Interviewer: The target is a DUF4440 domain-containing protein from Actinomycetota: MTRSIEERLQALEDRLEIIELEATYARSFDERDGETWSSLFTADGVYQSRPVGDAPPLTFVQGRSALQAFCTDAAFAGIHFLHLPQLAFDGDRATARIHLEFHGDYAEDAGAPRLAMRGFYDVAYRRIEGSWLIAHRVTTAFDREQTTVLGYPTASALPAS

The starting binder is a nanobody, numbered sequentially along its chain: QVQLQESGGGLVQPGGSLRLSCAASGFTISNRLMYWVRQAPEKGLEWVSTIEGILGLPYYKDSVKGRFTVSRDNAKNTLYLQMNSLKPEDAAQYYCATISGKKRKKTKYRGQGTQVTVSS

Structure prediction before any mutation:
């Protein structure tokens, strides 16, 4: 069965809406704009870290008031770089895996290397009243790597021999 | 007002262990980047370990990796540094620290420190 032009346009618009949502996610968090950032979630939305073993998640934040405070009160200085979401749709639900990098400086005067973290988000979205929103977001670290200002491993991060 | 207070230092023999504590008040350490620095006499400040806020990922200076463990207890609002297999070169005043990035201005906070002495 061939989908109508209108159905095909709606599918493209849904994908672009989520891509724009993710851009807003990164920008609003990095600017500590908790009102905007929390509005990207459903009313009962969850942001959490992936648990390690049987331990509870280190970070678990549920609901727009808690999400707003979480973003507004975040104290570290850094920038999120999000890669394009790998999206799957099922009606008014969608999921994505989004690879990310985070880069931040904090203790240059003590010789600390720039914090650089690589990981991914597993995200569940719901379409509510015509808008796509984040229902659940799980952060997972892929590796733990300290890098230079340019964001690549230095020669010192390679084996000397 | 942001306050950090270190404790748990003392005199230990080489190969011994100490656990440093950093009690925080005036803010919550959950979701905060927290770190340890140290200073030996007539030396500069030296980064030792970091725990980032969201995932709790620990990072270590190469010379302490495998011997030191940074952790926190959000319910007690306390940061820890477990130091095992201590060496004379680890002797220093140890400070816990954090940073605020609000309004693009970095403000650094640290306590008064706790002394670690390793007798040879």

Where do they meet?

Designer: Binder CDR2 residues I54 and L55 sit in a largely hydrophobic patch that includes target Y47, F70, F76 and M117. The target loop from Y106 to P113 lies against all three CDRs and the nanobody's framework, where W47 makes a backbone hydrogen bond to target A110. All structures and binding effects here are computed, not measured.

Interviewer: What does N31K+T50W+I54N+K102S do?

Designer: Predicted binding is greatly reduced, with no reliable pose. In the starting binder, N31 and T50 hydrogen-bond to target T59 and Y106 respectively, and I54 rests against aromatic rings. A polar asparagine may suit those rings poorly, but no change is tested alone.

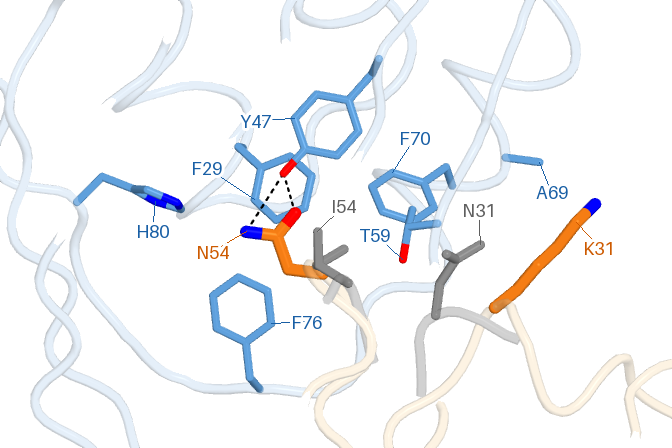
I54N and N31K, with old side chains gray, new ones orange and target residues blue, including Y47, T59 and F70. Here and below, any dashes link polar atoms that lie close in one sampled model; the description keeps to bonds found in a majority of the models.

Interviewer: And Y35W+L55T+L57D+P58G?

Designer: It comes out far behind the start in the prediction and cannot be placed confidently. Binder L55 originally touches target S49, M117, T139 and A141, while L57 meets target A141 and R144. Replacing both leucines with polar residues plausibly sacrifices hydrophobic packing.

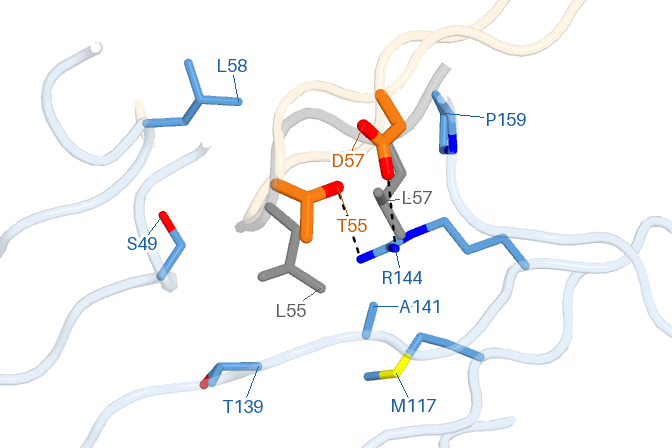
L55T and L57D beside target M117, T139, A141 and R144.

Interviewer: How about Y35W+T50R+P58G+Y59S?

Designer: The modelled interaction gets much weaker, and its geometry is uncertain. Serine removes the binder Y59 ring that lies against target L115, R144 and Q146, while arginine may crowd target Y106.

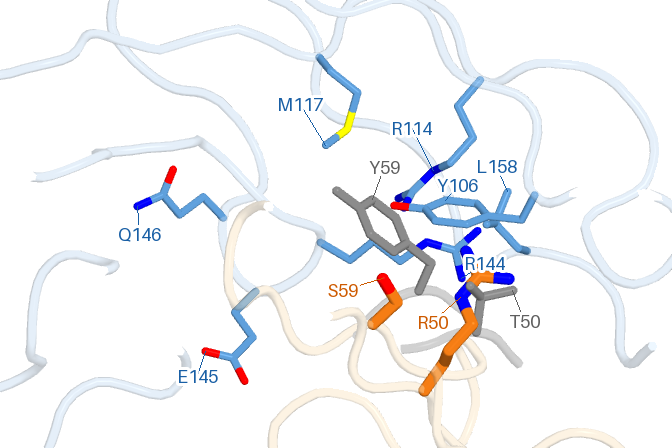
Y59S and T50R with target Y106, R144 and Q146.

Interviewer: What happens with N31F+L33T+I54L+P58I?

Designer: It is predicted to be strongly deleterious. Phenylalanine cannot reproduce binder N31's hydrogen bond to target T59, and threonine offers target Y106 less surface than L33 does. Without a dependable pose, these are only possible causes.

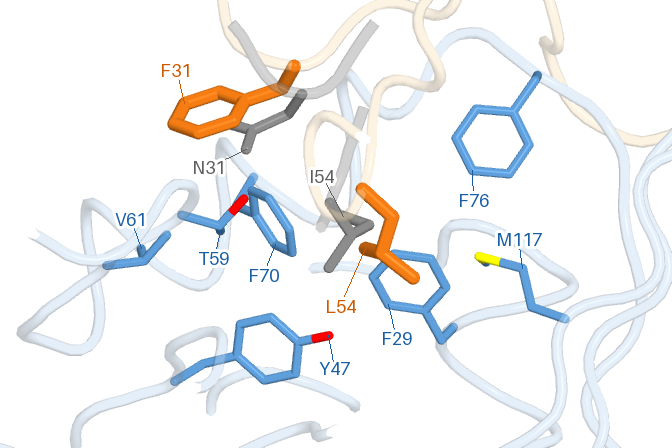
I54L and N31F near target Y47, T59, F70 and F76.

Interviewer: And L33F+K108H?

Designer: Predicted binding is reduced, and the new contacts are unresolved. In the starting CDR3, K108 forms salt bridges with target E108 and D109, which a mostly uncharged histidine would struggle to keep. Phenylalanine also adds bulk beside target Y106.

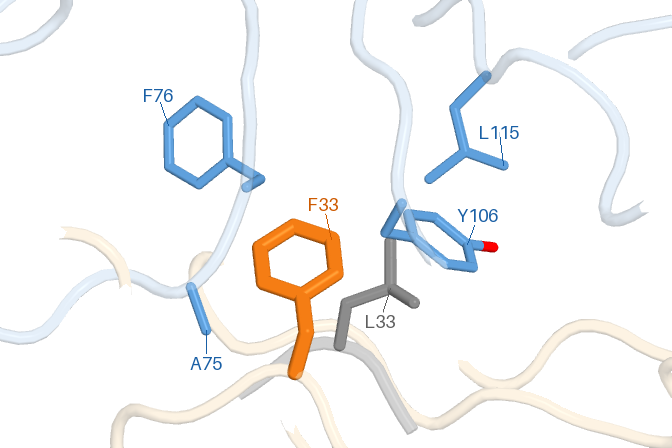
L33F beside target A75, F76 and Y106.

Interviewer: Where does N31D+S100G land?

Designer: Far behind in the prediction, without a trustworthy pose. Binder S100 only grazes target A75, whereas N31 engages target T59 and F70. A negative charge beside that ring may be costly, or glycine may loosen CDR3.

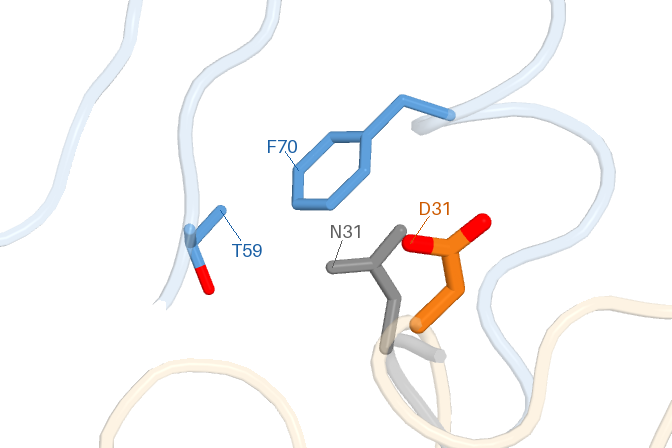
N31D with target T59 and F70.

Interviewer: What about R32I+Y35L+S100F+G101L?

Designer: Predicted binding falls sharply, and no clear arrangement emerges. Binder R32, S100 and G101 each skim target A75, so the larger CDR3 side chains may not fit. The variant also removes binder Y35's ring from target Y106 and A107.

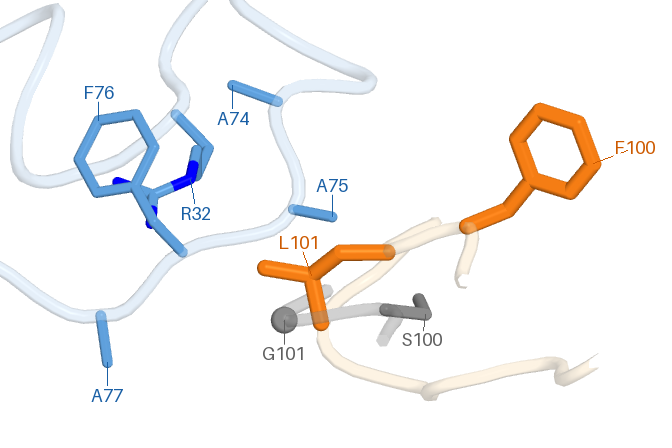
G101L and S100F near target A74, A75 and F76.

Interviewer: And I54L+G101N?

Designer: Predicted binding is improved, making this the current lead. Binder L54 keeps target F70, reaches F29 and F102, and its backbone bonds to target Y47 instead of T59. Binder N101 contacts target D73 and A75 and hydrogen-bonds to the A74 backbone. Either change could be responsible. I54L also appears in an earlier losing variant, so a group's result need not apply to each member.

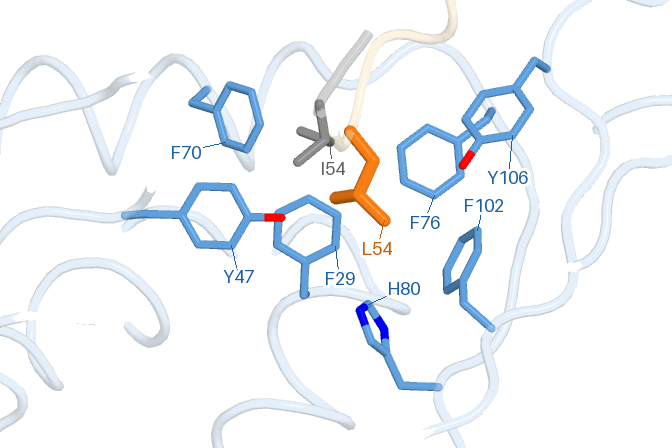
I54L among target F29, Y47, F70 and F102.

Interviewer: What does E52D+L55F+S100I+R104G do to that lead?

Designer: The modelled interaction gets stronger, and all four changes carry forward. Binder F55 retains target M117 and T139 and adds L100, F102 and L115, suggesting that the ring fills the hydrophobic patch better. Binder D52 loses glutamate's packing against target Y106, while I100 and G104 make no lasting contact.

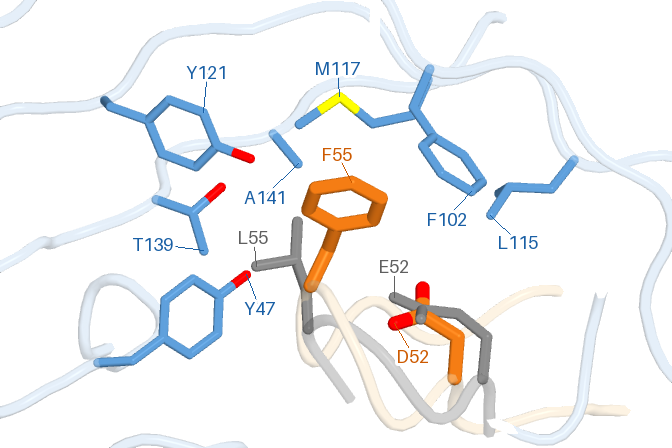
L55F and E52D with target F102, L115, M117 and T139.

Interviewer: How does N31Y+Y35E+F55Y+G56L fare?

Designer: It is predicted to be highly deleterious, with no credible pose. In the current lead, Y35 hydrogen-bonds to target D109, which glutamate could repel. F55Y may bury a hydroxyl among nonpolar groups, and G56L adds bulk near target S49, L58 and T59.

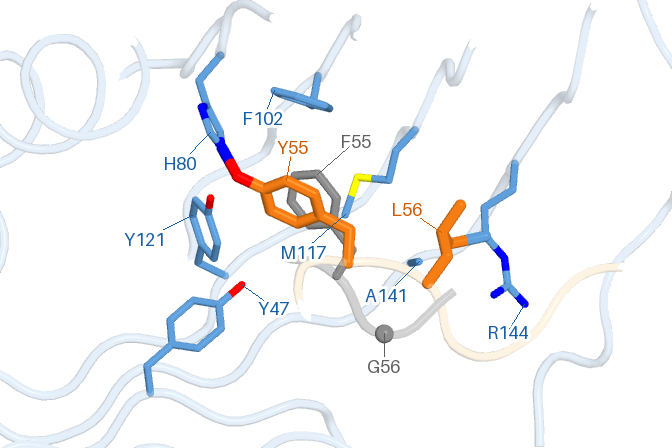
F55Y and G56L near target Y47, F102 and M117.

Interviewer: And L33D+P58I?

Designer: It comes out ahead in the prediction and becomes the current lead. Binder I58 rests against target L58, which proline only brushes. Binder D33 keeps target Y106 and trades A75 for F76, while binder Y35 shifts from target D109 to Y106 and E108. The added hydrophobic contact may help; the contacts offer no clear reason to favor aspartate.

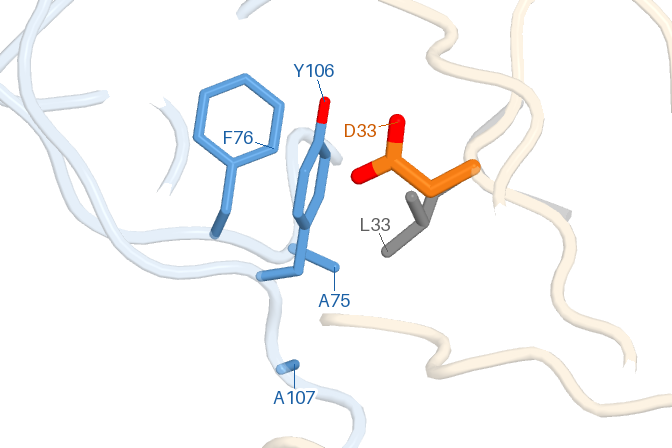
L33D beside target A75, F76 and Y106.

Interviewer: What about Y35R+L54A?

Designer: Predicted binding is essentially unchanged, so the lead stays. Binder A54 keeps the backbone bond to target Y47 but loses its aromatic packing except with F76. Binder R35 gains a salt bridge to target D109. The effects may cancel, or both may be small.

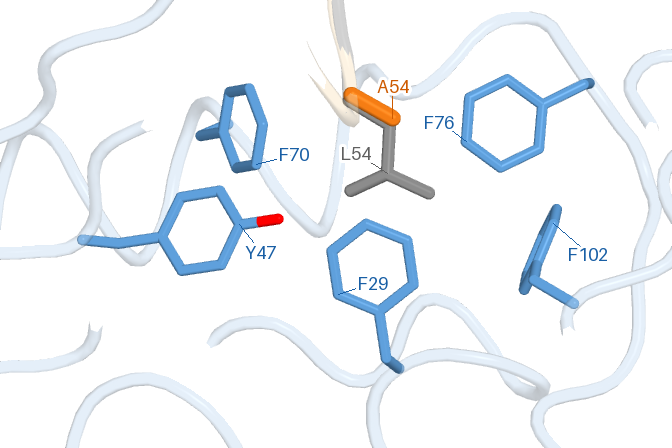
L54A among target F29, Y47, F70, F76 and F102.

Interviewer: And N31K+D33N?

Designer: The modelled interaction gets much weaker. The lead's N31 touches target T59, V61 and F70 and hydrogen-bonds to the F60 backbone; lysine keeps only F70. Binder N33 loses target Y106, and binder K108 loses its salt bridge to target D109.

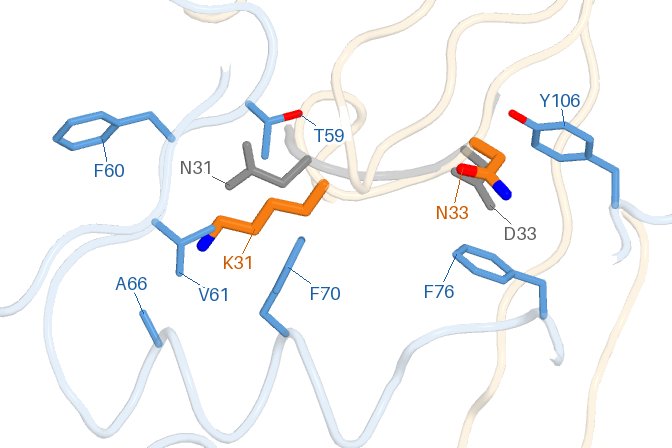
N31K and D33N with target F60, V61, F70 and Y106.

Interviewer: How about D33N+G53V?

Designer: It is predicted to be about neutral and is not kept. Binder N33 again loses target Y106, while V53 preserves the backbone bond to target T59 and adds packing against F70. This points to lysine as the previous variant's main problem, unless valine masks a cost of D33N.

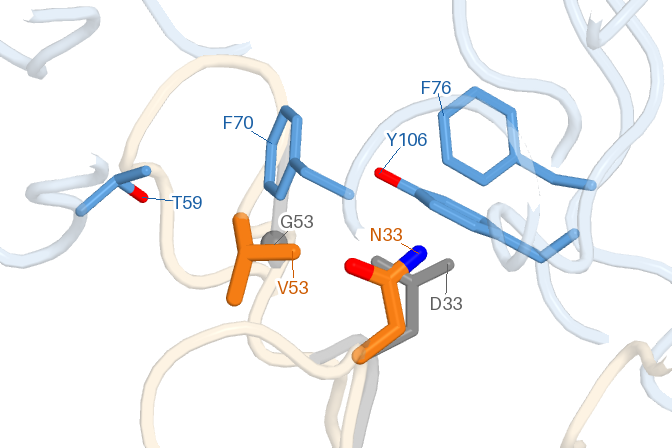
G53V and D33N with target T59, F70, F76 and Y106.

Interviewer: And N31H+G53V+I99A+T107I?

Designer: Predicted binding is improved, and these changes are kept. Unlike lysine, binder H31 retains target V61 and the bond to the F60 backbone, while binder V53 covers target F70. Binder A99 gives up packing against target A75, A107 and E108, and I107 makes no steady contact. Target D73 gains a salt bridge from binder R32 and contact with binder I100. The smaller alanine may permit that rearrangement, but no single change can be credited.

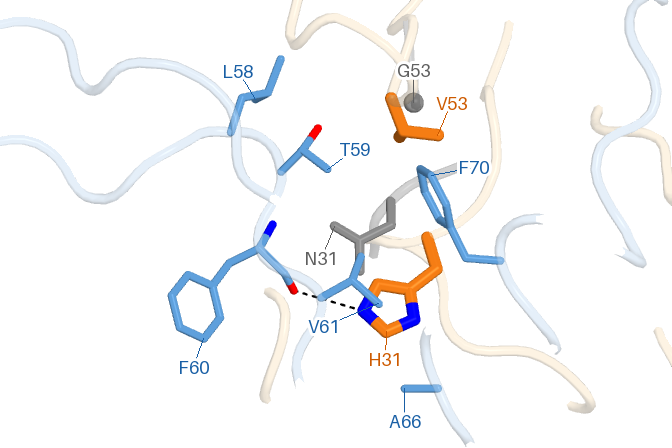
N31H and G53V near target T59, F60, V61 and F70.

Interviewer: Which design is best overall?

Designer: That variant, far ahead of the start in the prediction and with a confidently modelled interface. It carries N31H+L33D+E52D+G53V+I54L+L55F+P58I+I99A+S100I+G101N+R104G+T107I.

Its sequence is: QVQLQESGGGLVQPGGSLRLSCAASGFTISHRDMYWVRQAPEKGLEWVSTIDVLFGLIYYKDSVKGRFTVSRDNAKNTLYLQMNSLKPEDAAQYYCATAINKKGKKIKYRGQGTQVTVSS

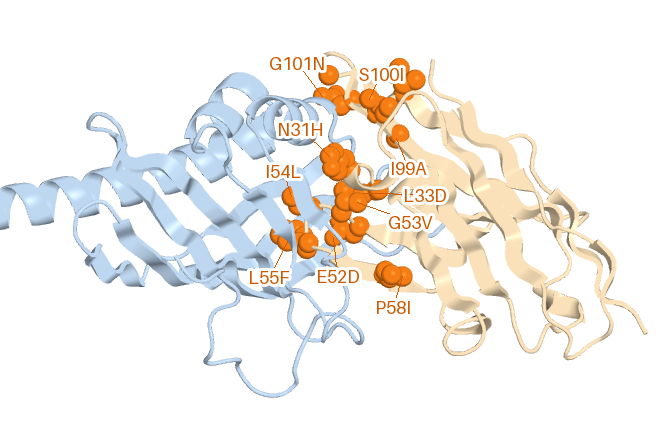
The whole final complex, with the target pale blue, the binder pale orange and side chains that differ from the start as orange spheres.

Interviewer: So what does this target want from a binder?

Designer: The predictions favor a hydrophobic CDR2: V53 against target F70, L54 among the aromatic rings, F55 against target F102, L115 and M117, and I58 against target L58. Around that core, they favor polar partners: asparagine or histidine at binder position 31 for the target F60 backbone, and binder R32 and N101 near target D73. The target's Y106 loop is held by binder Y35, T50, Y59 and framework W47, with positively charged K108 facing target D109.

They disfavor variants with lysine, aspartate or a large aromatic at binder position 31, more polar residues at 54, 55 or 57, or bulk at 50. Because the changes come in groups, these preferences are firmer for combinations than for any one residue.